A nanobody against a putative restriction endonuclease domain, change by change

A tryptophan sat midway along a short beta strand of the target, with a tyrosine beside it and several leucines nearby. That strand ran through the binding site on a putative restriction endonuclease domain-containing protein from Myxococcota, of which the sequence here may be just one domain. Every structure and every effect on binding below came from computation, with nothing measured at the bench.

Target sequence: MRKAAVYAAAGIPEYWIVNLHDDVVEVSRAPQREARAYTETRVARRGERLELVALPGTSAAVDDLLPED

Starting nanobody: QVQLQESGGGLVQAGGSLRLSCAASGSTFSSYIMDWDRQAPGKQRELVATINTGGSTDYADSVKGRFTISRDNAKNTVYLQMNSLKPEDTAVYYCNANIQFIGMAILDYWGQGTQVTVSS

Predicted starting complex, target first:
């Protein structure tokens, strides 16, 4: 069973993958319960900031989520 | 700040065994839910086994009774013991660390992966 499908079916607003192999953050949003899928996806890289949809005014720098070296 | 390093993969005969290890860096290892996922060529990534912070485990039906996940919080390491291996188990195996952020977002750290190949 795919993690993203489980989380989308549960209505979790956001699913962030901190991909240490590719050095990026993969963000999934806009869950659709019946489809068991997120309909918005994007890739964020160092130098970018990501806002939390569920907590407006809260953000995280991609650089803070990835290893400093 | 989490780094994950998988090891223990390789080529093994059907019916054989392998033990995968995942060393995690970070001061909060005991607070993470740890998973093993796998992805075969041309297939979607699937959850294989999970172990929560209290040590409770769950498994995909395809591996129940054959695979065992465990953790050693003193060594910041999670293991996957794979017994009775089948060619269908051939895949890249990934170690994941995840935390649920206030029930609203899930952060899932993905490691580099280690190749397991099971010959018939």
């Amino acid at each position: 069973m795919r993690k993203a499908a489980v989380y989308a079916a549960a209505g979790i607003p956001e699913y962030w993958i901190v991909n240490l192999h590719d050095d990026v953050v993969e963000v999934s949003r806009a869950p659709q319960r019946e489809a068991r899928a997120y309909t918005e996806t994007r890739v964020a890289r160092r130098g970018e900031r990501l806002e939390l949809v569920a907590l407006p005014g809260t953000s995280a720098a991609v650089d803070d989520l990835l290893p400093e070296d | 700040q989490v780094q994950l390093q998988e090891s223990g993969g390789g080529l093994v005969q059907a019916g054989g065994s392998l033990r995968l290890s995942c060393a995690a860096s970070g001061s909060t290892f005991s607070s993470y839910i740890m998973d093993w996922d796998r992805q075969a060529p041309g297939k979607q990534r699937e959850l294989v086994a999970t172990i929560n912070t209290g040590g409770s485990t769950d498994y995909a039906d395809s591996v129940k009774g054959r695979f065992t996940i465990s953790r050693d919080n003193a060594k910041n390491t999670v293991y996957l013991q794979m017994n009775s291996l089948k060619p269908e188990d051939t895949a890249v195996y990934y170690c994941n660390a995840n935390i649920q952020f206030i029930g609203m977002a899930i952060l899932d750290y993905w490691g580099q992966g280690t190749q397991v190949t099971v010959s018939s």

Residues are numbered sequentially along each chain, without an antibody numbering scheme.

In the starting model, the nanobody's CDR3 loop lay along the target's Trp16 and its neighbours. Binder residues Ile106, Asp108 and Trp110 formed backbone hydrogen bonds with target residues Glu14, Trp16, Val18 and Leu20, the alternating pattern of paired strands. The target's Lys3 made salt bridges with the binder's Asp35 and Asp108. A script chose the changes, all in the nanobody, and each round was built on and compared with the current lead, the top-ranked design at that point.

Round 1. I106S lowered predicted affinity, and the starting design remained the lead. In CDR3, Ile106 had nestled against the target's Tyr7, Ile12 and Tyr15 while its backbone paired with Glu14 and Trp16. The serine variant could not be placed reliably. A small polar side chain probably left that hydrophobic cluster poorly covered.

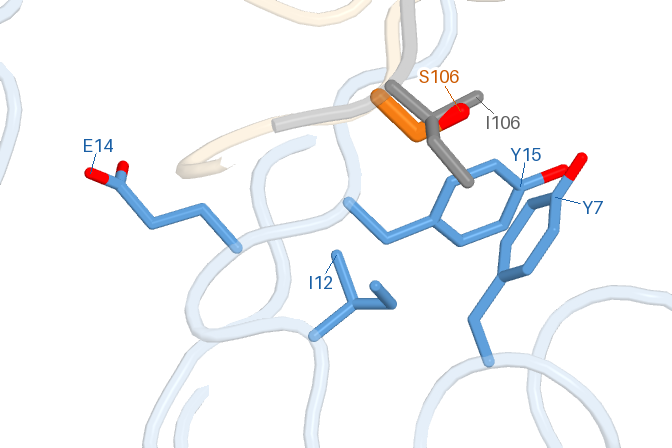
I106S beside target residues Tyr7, Ile12, Glu14 and Tyr15, with the old side chain in gray, the new one in orange and the target's residues in blue. These views use one predicted model apiece and draw its polar contacts as dashes; the text goes by what most predictions agree on, which may be fewer bonds.

Round 2. With D108E, predicted affinity was about the same, so the aspartate stayed. Glutamate at this CDR3 position preserved the salt bridge to the target's Lys3, the hydrogen bond and packing with Tyr15, and the backbone bonds to Trp16 and Val18. Its longer chain also rested against Lys3. Either acid apparently could reach the same partners.

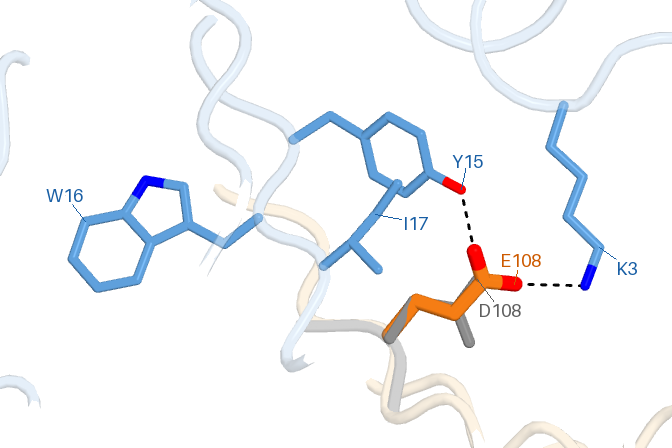
D108E with the target's Lys3, Tyr15, Trp16 and Ile17.

Round 3. L107I, also in CDR3, ranked about level with the current lead and was not kept. Both leucine and isoleucine leaned on the target's Trp16, as suits two hydrophobic side chains of equal size. A new contact between the binder's Gln1 and the target's Leu66 brought no evident benefit.

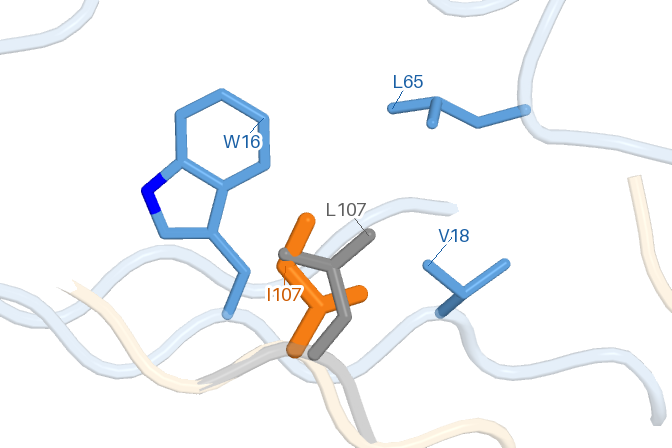
L107I near target residues Trp16, Val18 and Leu65.

Round 4. Y109L ranked lower and was dropped. Tyr109, at the end of CDR3, had lain against the target's Val18 and Leu20, and the leucine variant gave no trustworthy model of the complex. Since leucine is hydrophobic too, the tyrosine's broad ring or its hydroxyl may have been what mattered.

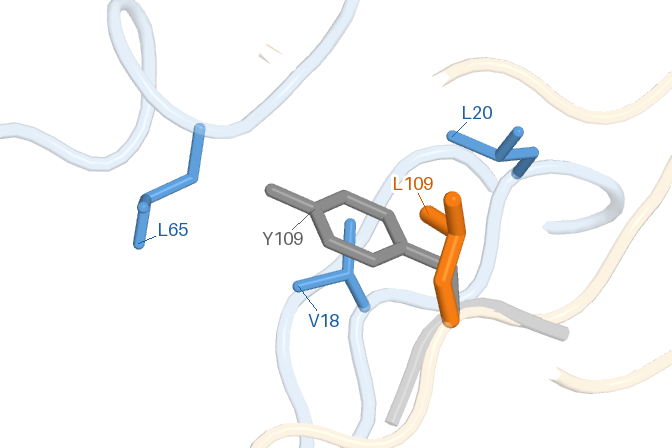
Y109L alongside the target's Val18, Leu20 and Leu65.

Round 5. For Y109N, predicted affinity decreased, leaving the lead unchanged. This variant's placement was also uncertain. Asparagine can form hydrogen bonds, but its short amide was probably a poor substitute for an aromatic ring against the target's Val18 and Leu20.

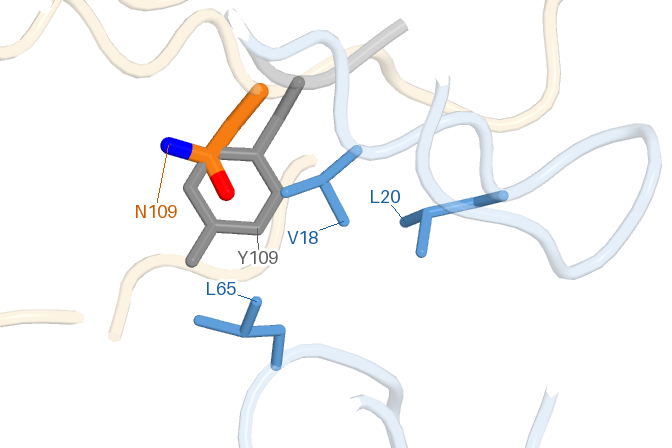
Y109N and target residues Val18, Leu20 and Leu65.

Round 6. M104N raised predicted affinity, and the variant became the current lead. Within CDR3, methionine had touched the target's Leu55, whereas asparagine lay against Pro13. The binder's Ile102 also gained a contact with the target's Leu52. Asparagine is comfortable in tight turns, so it may have helped the loop settle into a more suitable shape.

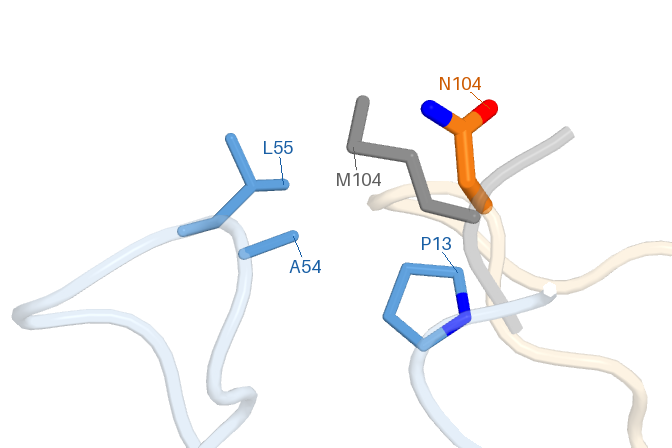
M104N among the target's Pro13, Ala54 and Leu55.

Round 7. D35A, I102F, L107I and D108G together ranked lower, and none was retained. The variant had no dependable binding position. Asp35 in CDR1 and Asp108 had both formed salt bridges with the target's Lys3, so removing both acids was a plausible cause. However, Ile102 had contacted the target's Leu52 and Leu55, and Leu107 its Trp16 and Val18, so those changes could also have contributed.

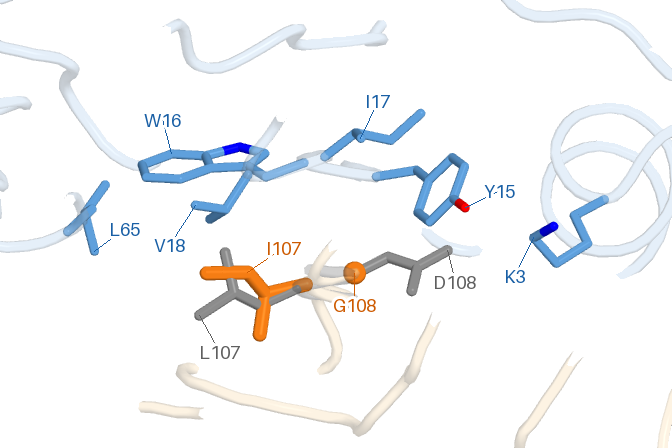
D108G and L107I with target residues Lys3, Tyr15, Trp16, Ile17, Val18 and Leu65.

Round 8. With I106D, predicted affinity was far lower, and the current lead stood. No convincing complex emerged. Aspartate would have brought a charge to where isoleucine met the target's Tyr7, Ile12 and Tyr15, and shielding a charge from water is costly. Together with the serine result, this suggested a need for a nonpolar side chain.

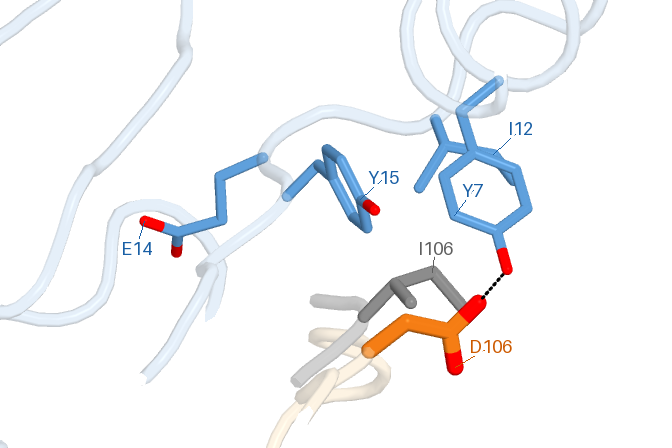
I106D next to the target's Tyr7, Ile12, Glu14 and Tyr15.

Round 9. Y109S brought a large decrease in predicted affinity and was discarded. In the current lead, Tyr109 covered the target's Val18 and Leu20 and also hydrogen-bonded to the backbone of Leu65. The serine variant's position was unresolved. Serine retained a hydroxyl, but probably had neither the reach nor the surface to stand in for tyrosine.

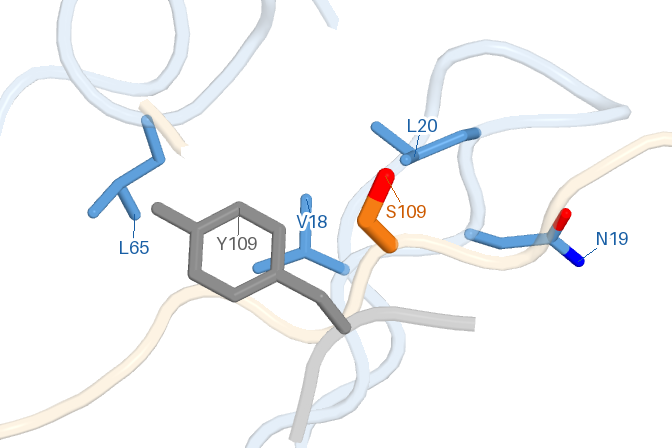
Y109S, laid onto the earlier design's pose, with target residues Val18, Asn19, Leu20 and Leu65.

Round 10. I102L left predicted affinity essentially unchanged, and isoleucine stayed. Leucine at this CDR3 position kept the contact with the target's Leu52 but lost the one with Leu55. This patch seemed tolerant of a modest difference in hydrophobic shape.

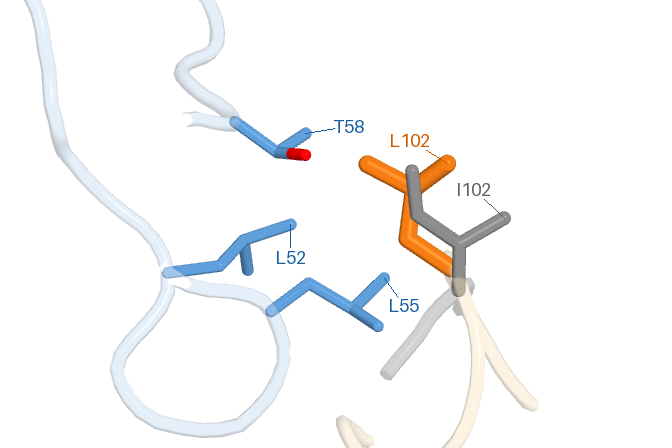
I102L near the target's Leu52, Leu55 and Thr58.

Round 11. G103I ranked lower and was set aside. Gly103 in CDR3 had only grazed the target's Pro13, Ala54 and Leu55, and the isoleucine variant could not be positioned with confidence. Those light contacts did not explain the result, though a bulky, branched residue may have crowded the loop or restricted a bend that glycine allowed.

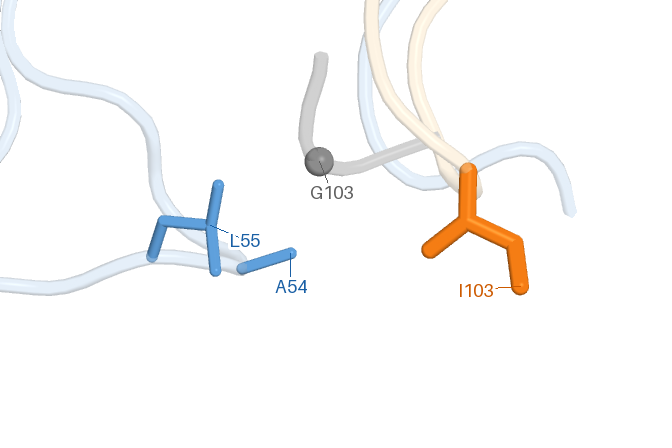
G103I, overlaid on the earlier design's pose, beside the target's Ala54 and Leu55.

Round 12. After F101V, I102D, L107Y and Y109M, predicted affinity was much lower, so the lead held. The modelled arrangement was unreliable. All the original CDR3 residues had made nonpolar contacts with the target: Phe101 with Trp16 and Leu52, Ile102 with Leu52 and Leu55, Leu107 with Trp16 and Val18, and Tyr109 with Val18 and Leu20. Losing Tyr109 fitted the earlier declines, but no single change could be blamed.

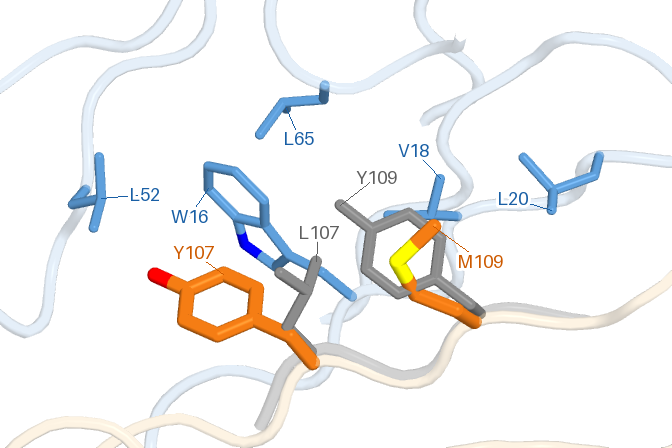
Y109M and L107Y with target residues Trp16, Val18, Leu20, Leu52 and Leu65.

Round 13. D108G on its own decreased predicted affinity and was not adopted. Glycine kept the backbone bonds to the target's Trp16 and Val18, but lost the salt bridge to Lys3 and the hydrogen bond and packing with Tyr15. The binder's framework Leu47 gained a contact with the target's Met1, which did not compensate. Since glutamate had been tolerated, the acidic side chain appeared to contribute beyond the strand pairing.

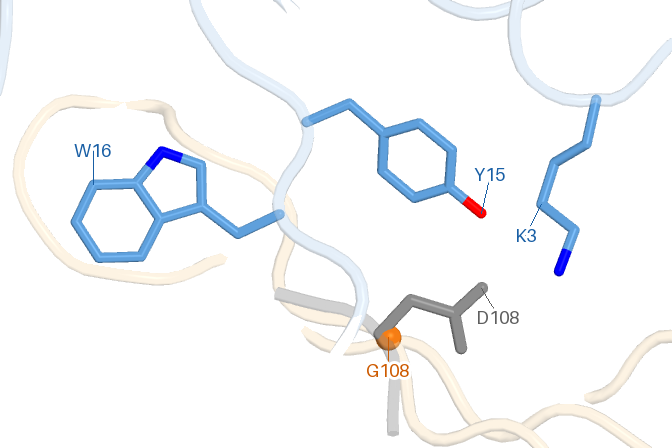
D108G beside the target's Lys3, Tyr15 and Trp16.

Round 14. F101M ranked higher and took over as the current lead, carrying Asn104 with it. In CDR3, phenylalanine had contacted the target's Trp16 and Leu52, while methionine contacted only Trp16. The contacts alone did not account for the gain. A flexible side chain may simply have fitted the tryptophan more comfortably than a rigid ring.

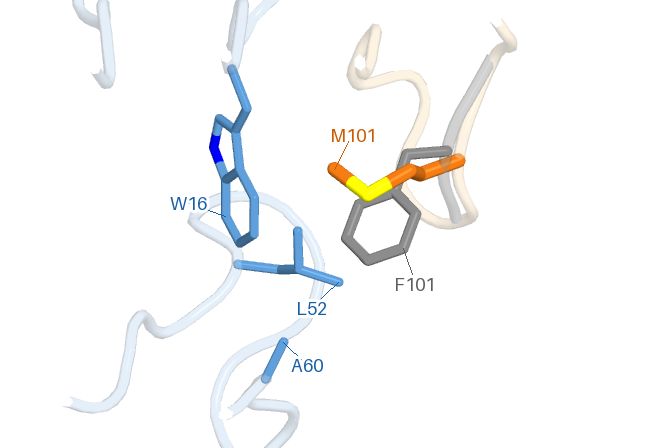
F101M with target residues Trp16, Leu52 and Ala60.

Round 15. L107I, now in the design with Met101 and Asn104, lowered predicted affinity, and leucine stayed. Isoleucine still touched the target's Trp16 but lost Val18. The binder's Ile102 also lost contact with the target's Leu52, as did its Tyr109 with Leu20. Given the neutral result in round 3, the effect seemed to depend on the surrounding loop.

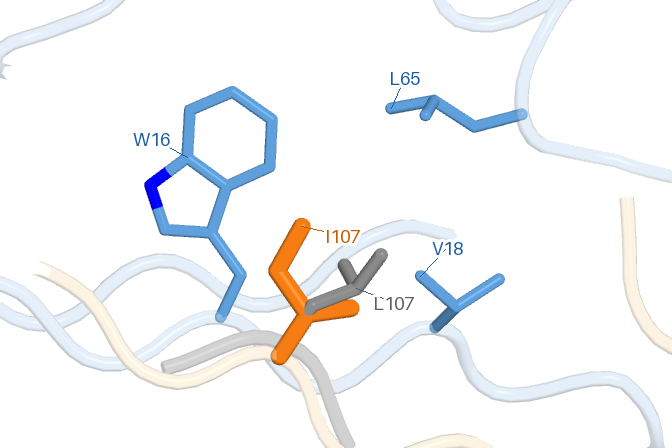
L107I among the target's Trp16, Val18 and Leu65.

Round 16. The combination D35R, N98K, D108E and Y109R ranked far lower and was rejected. It yielded no credible complex. Asp35 had paired with the target's Lys3, and Asn98 in CDR3 had brushed Lys3 and Tyr7, so positive charges at both positions may have repelled that lysine. Arginine also displaced Tyr109 from beside the target's Val18 and Leu20. D108E had been neutral in an earlier design, but the effects here could not be separated.

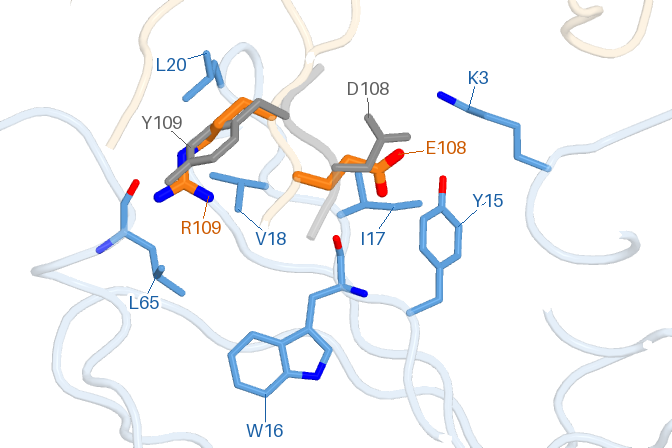
D108E and Y109R, laid onto the earlier design's pose, with the target's Lys3, Tyr15, Trp16, Ile17, Val18, Leu20 and Leu65.

Round 17. With N98P, I102R, A105G and L107I, all in CDR3, predicted affinity increased greatly, making this the current lead. Pro98 only skimmed the target's Tyr7, and Arg102 kept Leu55 but gave up Leu52. Gly105 lightly touched Ile12, Pro13 and Glu14, where alanine had rested against Glu14, and Ile107 this time reached both Trp16 and Val18. In the framework, Leu47 gained a backbone bond to the target's Met1 and a contact with Lys3, while Tyr94 met His21. The target's Leu20 lost its contacts with the binder's Leu4 and Tyr109 and its backbone bond to Trp110. Proline and glycine may have reshaped the loop and reseated the nanobody, but the gain belonged to the group as a whole.

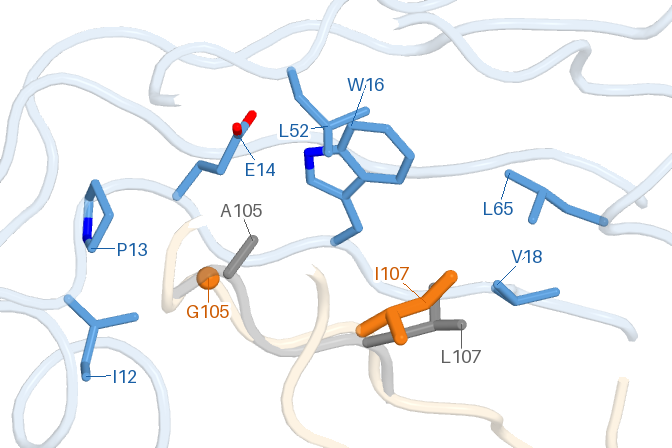
L107I and A105G with target residues Ile12, Pro13, Glu14, Trp16, Val18, Leu52 and Leu65.

Round 18. With P98L, G103A, I106P and I107V, predicted affinity decreased sharply, and the lead was unchanged. Pro106 still met the target's Tyr7, Ile12 and Tyr15 but lost the backbone bond to Glu14, plausibly because proline has no amide hydrogen to donate. Val107 lost the target's Val18, Ala103 pressed against Leu55, and Leu98 grazed Lys3 and Tyr7. Framework salt bridges from Asp37 to the target's Lys3 and from Arg45 to its Glu26 disappeared, as did the Gln44 contact with Arg2. New contacts from the binder's Gln1 and Leu4 did not offset this, and no change was isolated as the cause.

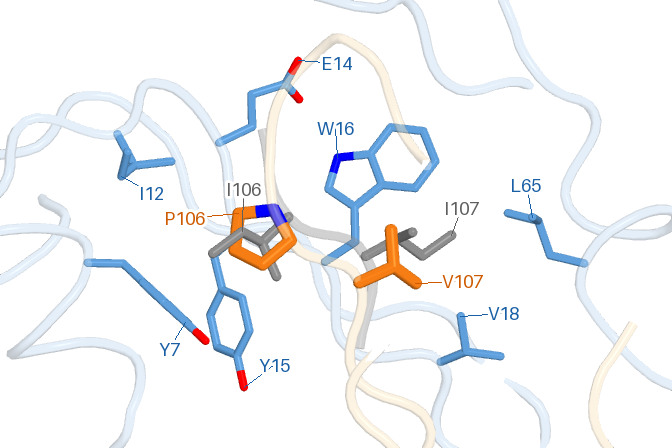
I106P and I107V near the target's Tyr7, Ile12, Glu14, Tyr15, Trp16, Val18 and Leu65.

The best design overall came from round 17. It carried N98P, F101M, I102R, M104N, A105G and L107I, ranked far higher than the start, and had a confidently predicted interface.

Final nanobody: QVQLQESGGGLVQAGGSLRLSCAASGSTFSSYIMDWDRQAPGKQRELVATINTGGSTDYADSVKGRFTISRDNAKNTVYLQMNSLKPEDTAVYYCNAPIQMRGNGIIDYWGQGTQVTVSS

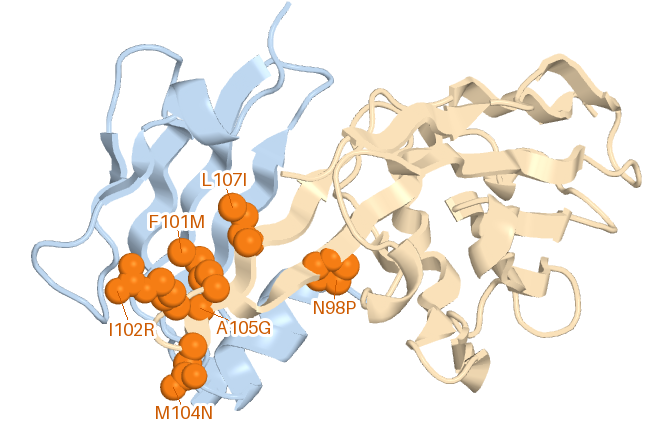
The whole final complex, with the target in pale blue, the binder in pale orange and the side chains that differ from the start as orange spheres.

Against this target, the predictions favored a CDR3 paired with the strand around Trp16, through backbone bonds from binder positions 106, 108 and 110. Position 106 did best with hydrophobic isoleucine against the target's Tyr7, Ile12 and Tyr15. Position 108 needed an acid, aspartate or glutamate, to reach the target's Lys3 and Tyr15, with the binder's Asp35 and Asp37 also engaging that lysine in the final model. Position 109 favored tyrosine beside the target's Val18 over every replacement tried.

Around the target's Trp16, the predictions preferred methionine at binder position 101 and accepted leucine or, depending on the loop, isoleucine at 107. They also favored asparagine at 104 and glycine at 103, while Pro98, Arg102 and Gly105 were supported only as a set with Ile107. They argued against small polar or charged residues at 106, bulk at 103, and the loss of the acid at 108 or the tyrosine at 109. Less directly, they cautioned against proline in the paired strand and positive charge near the target's Lys3.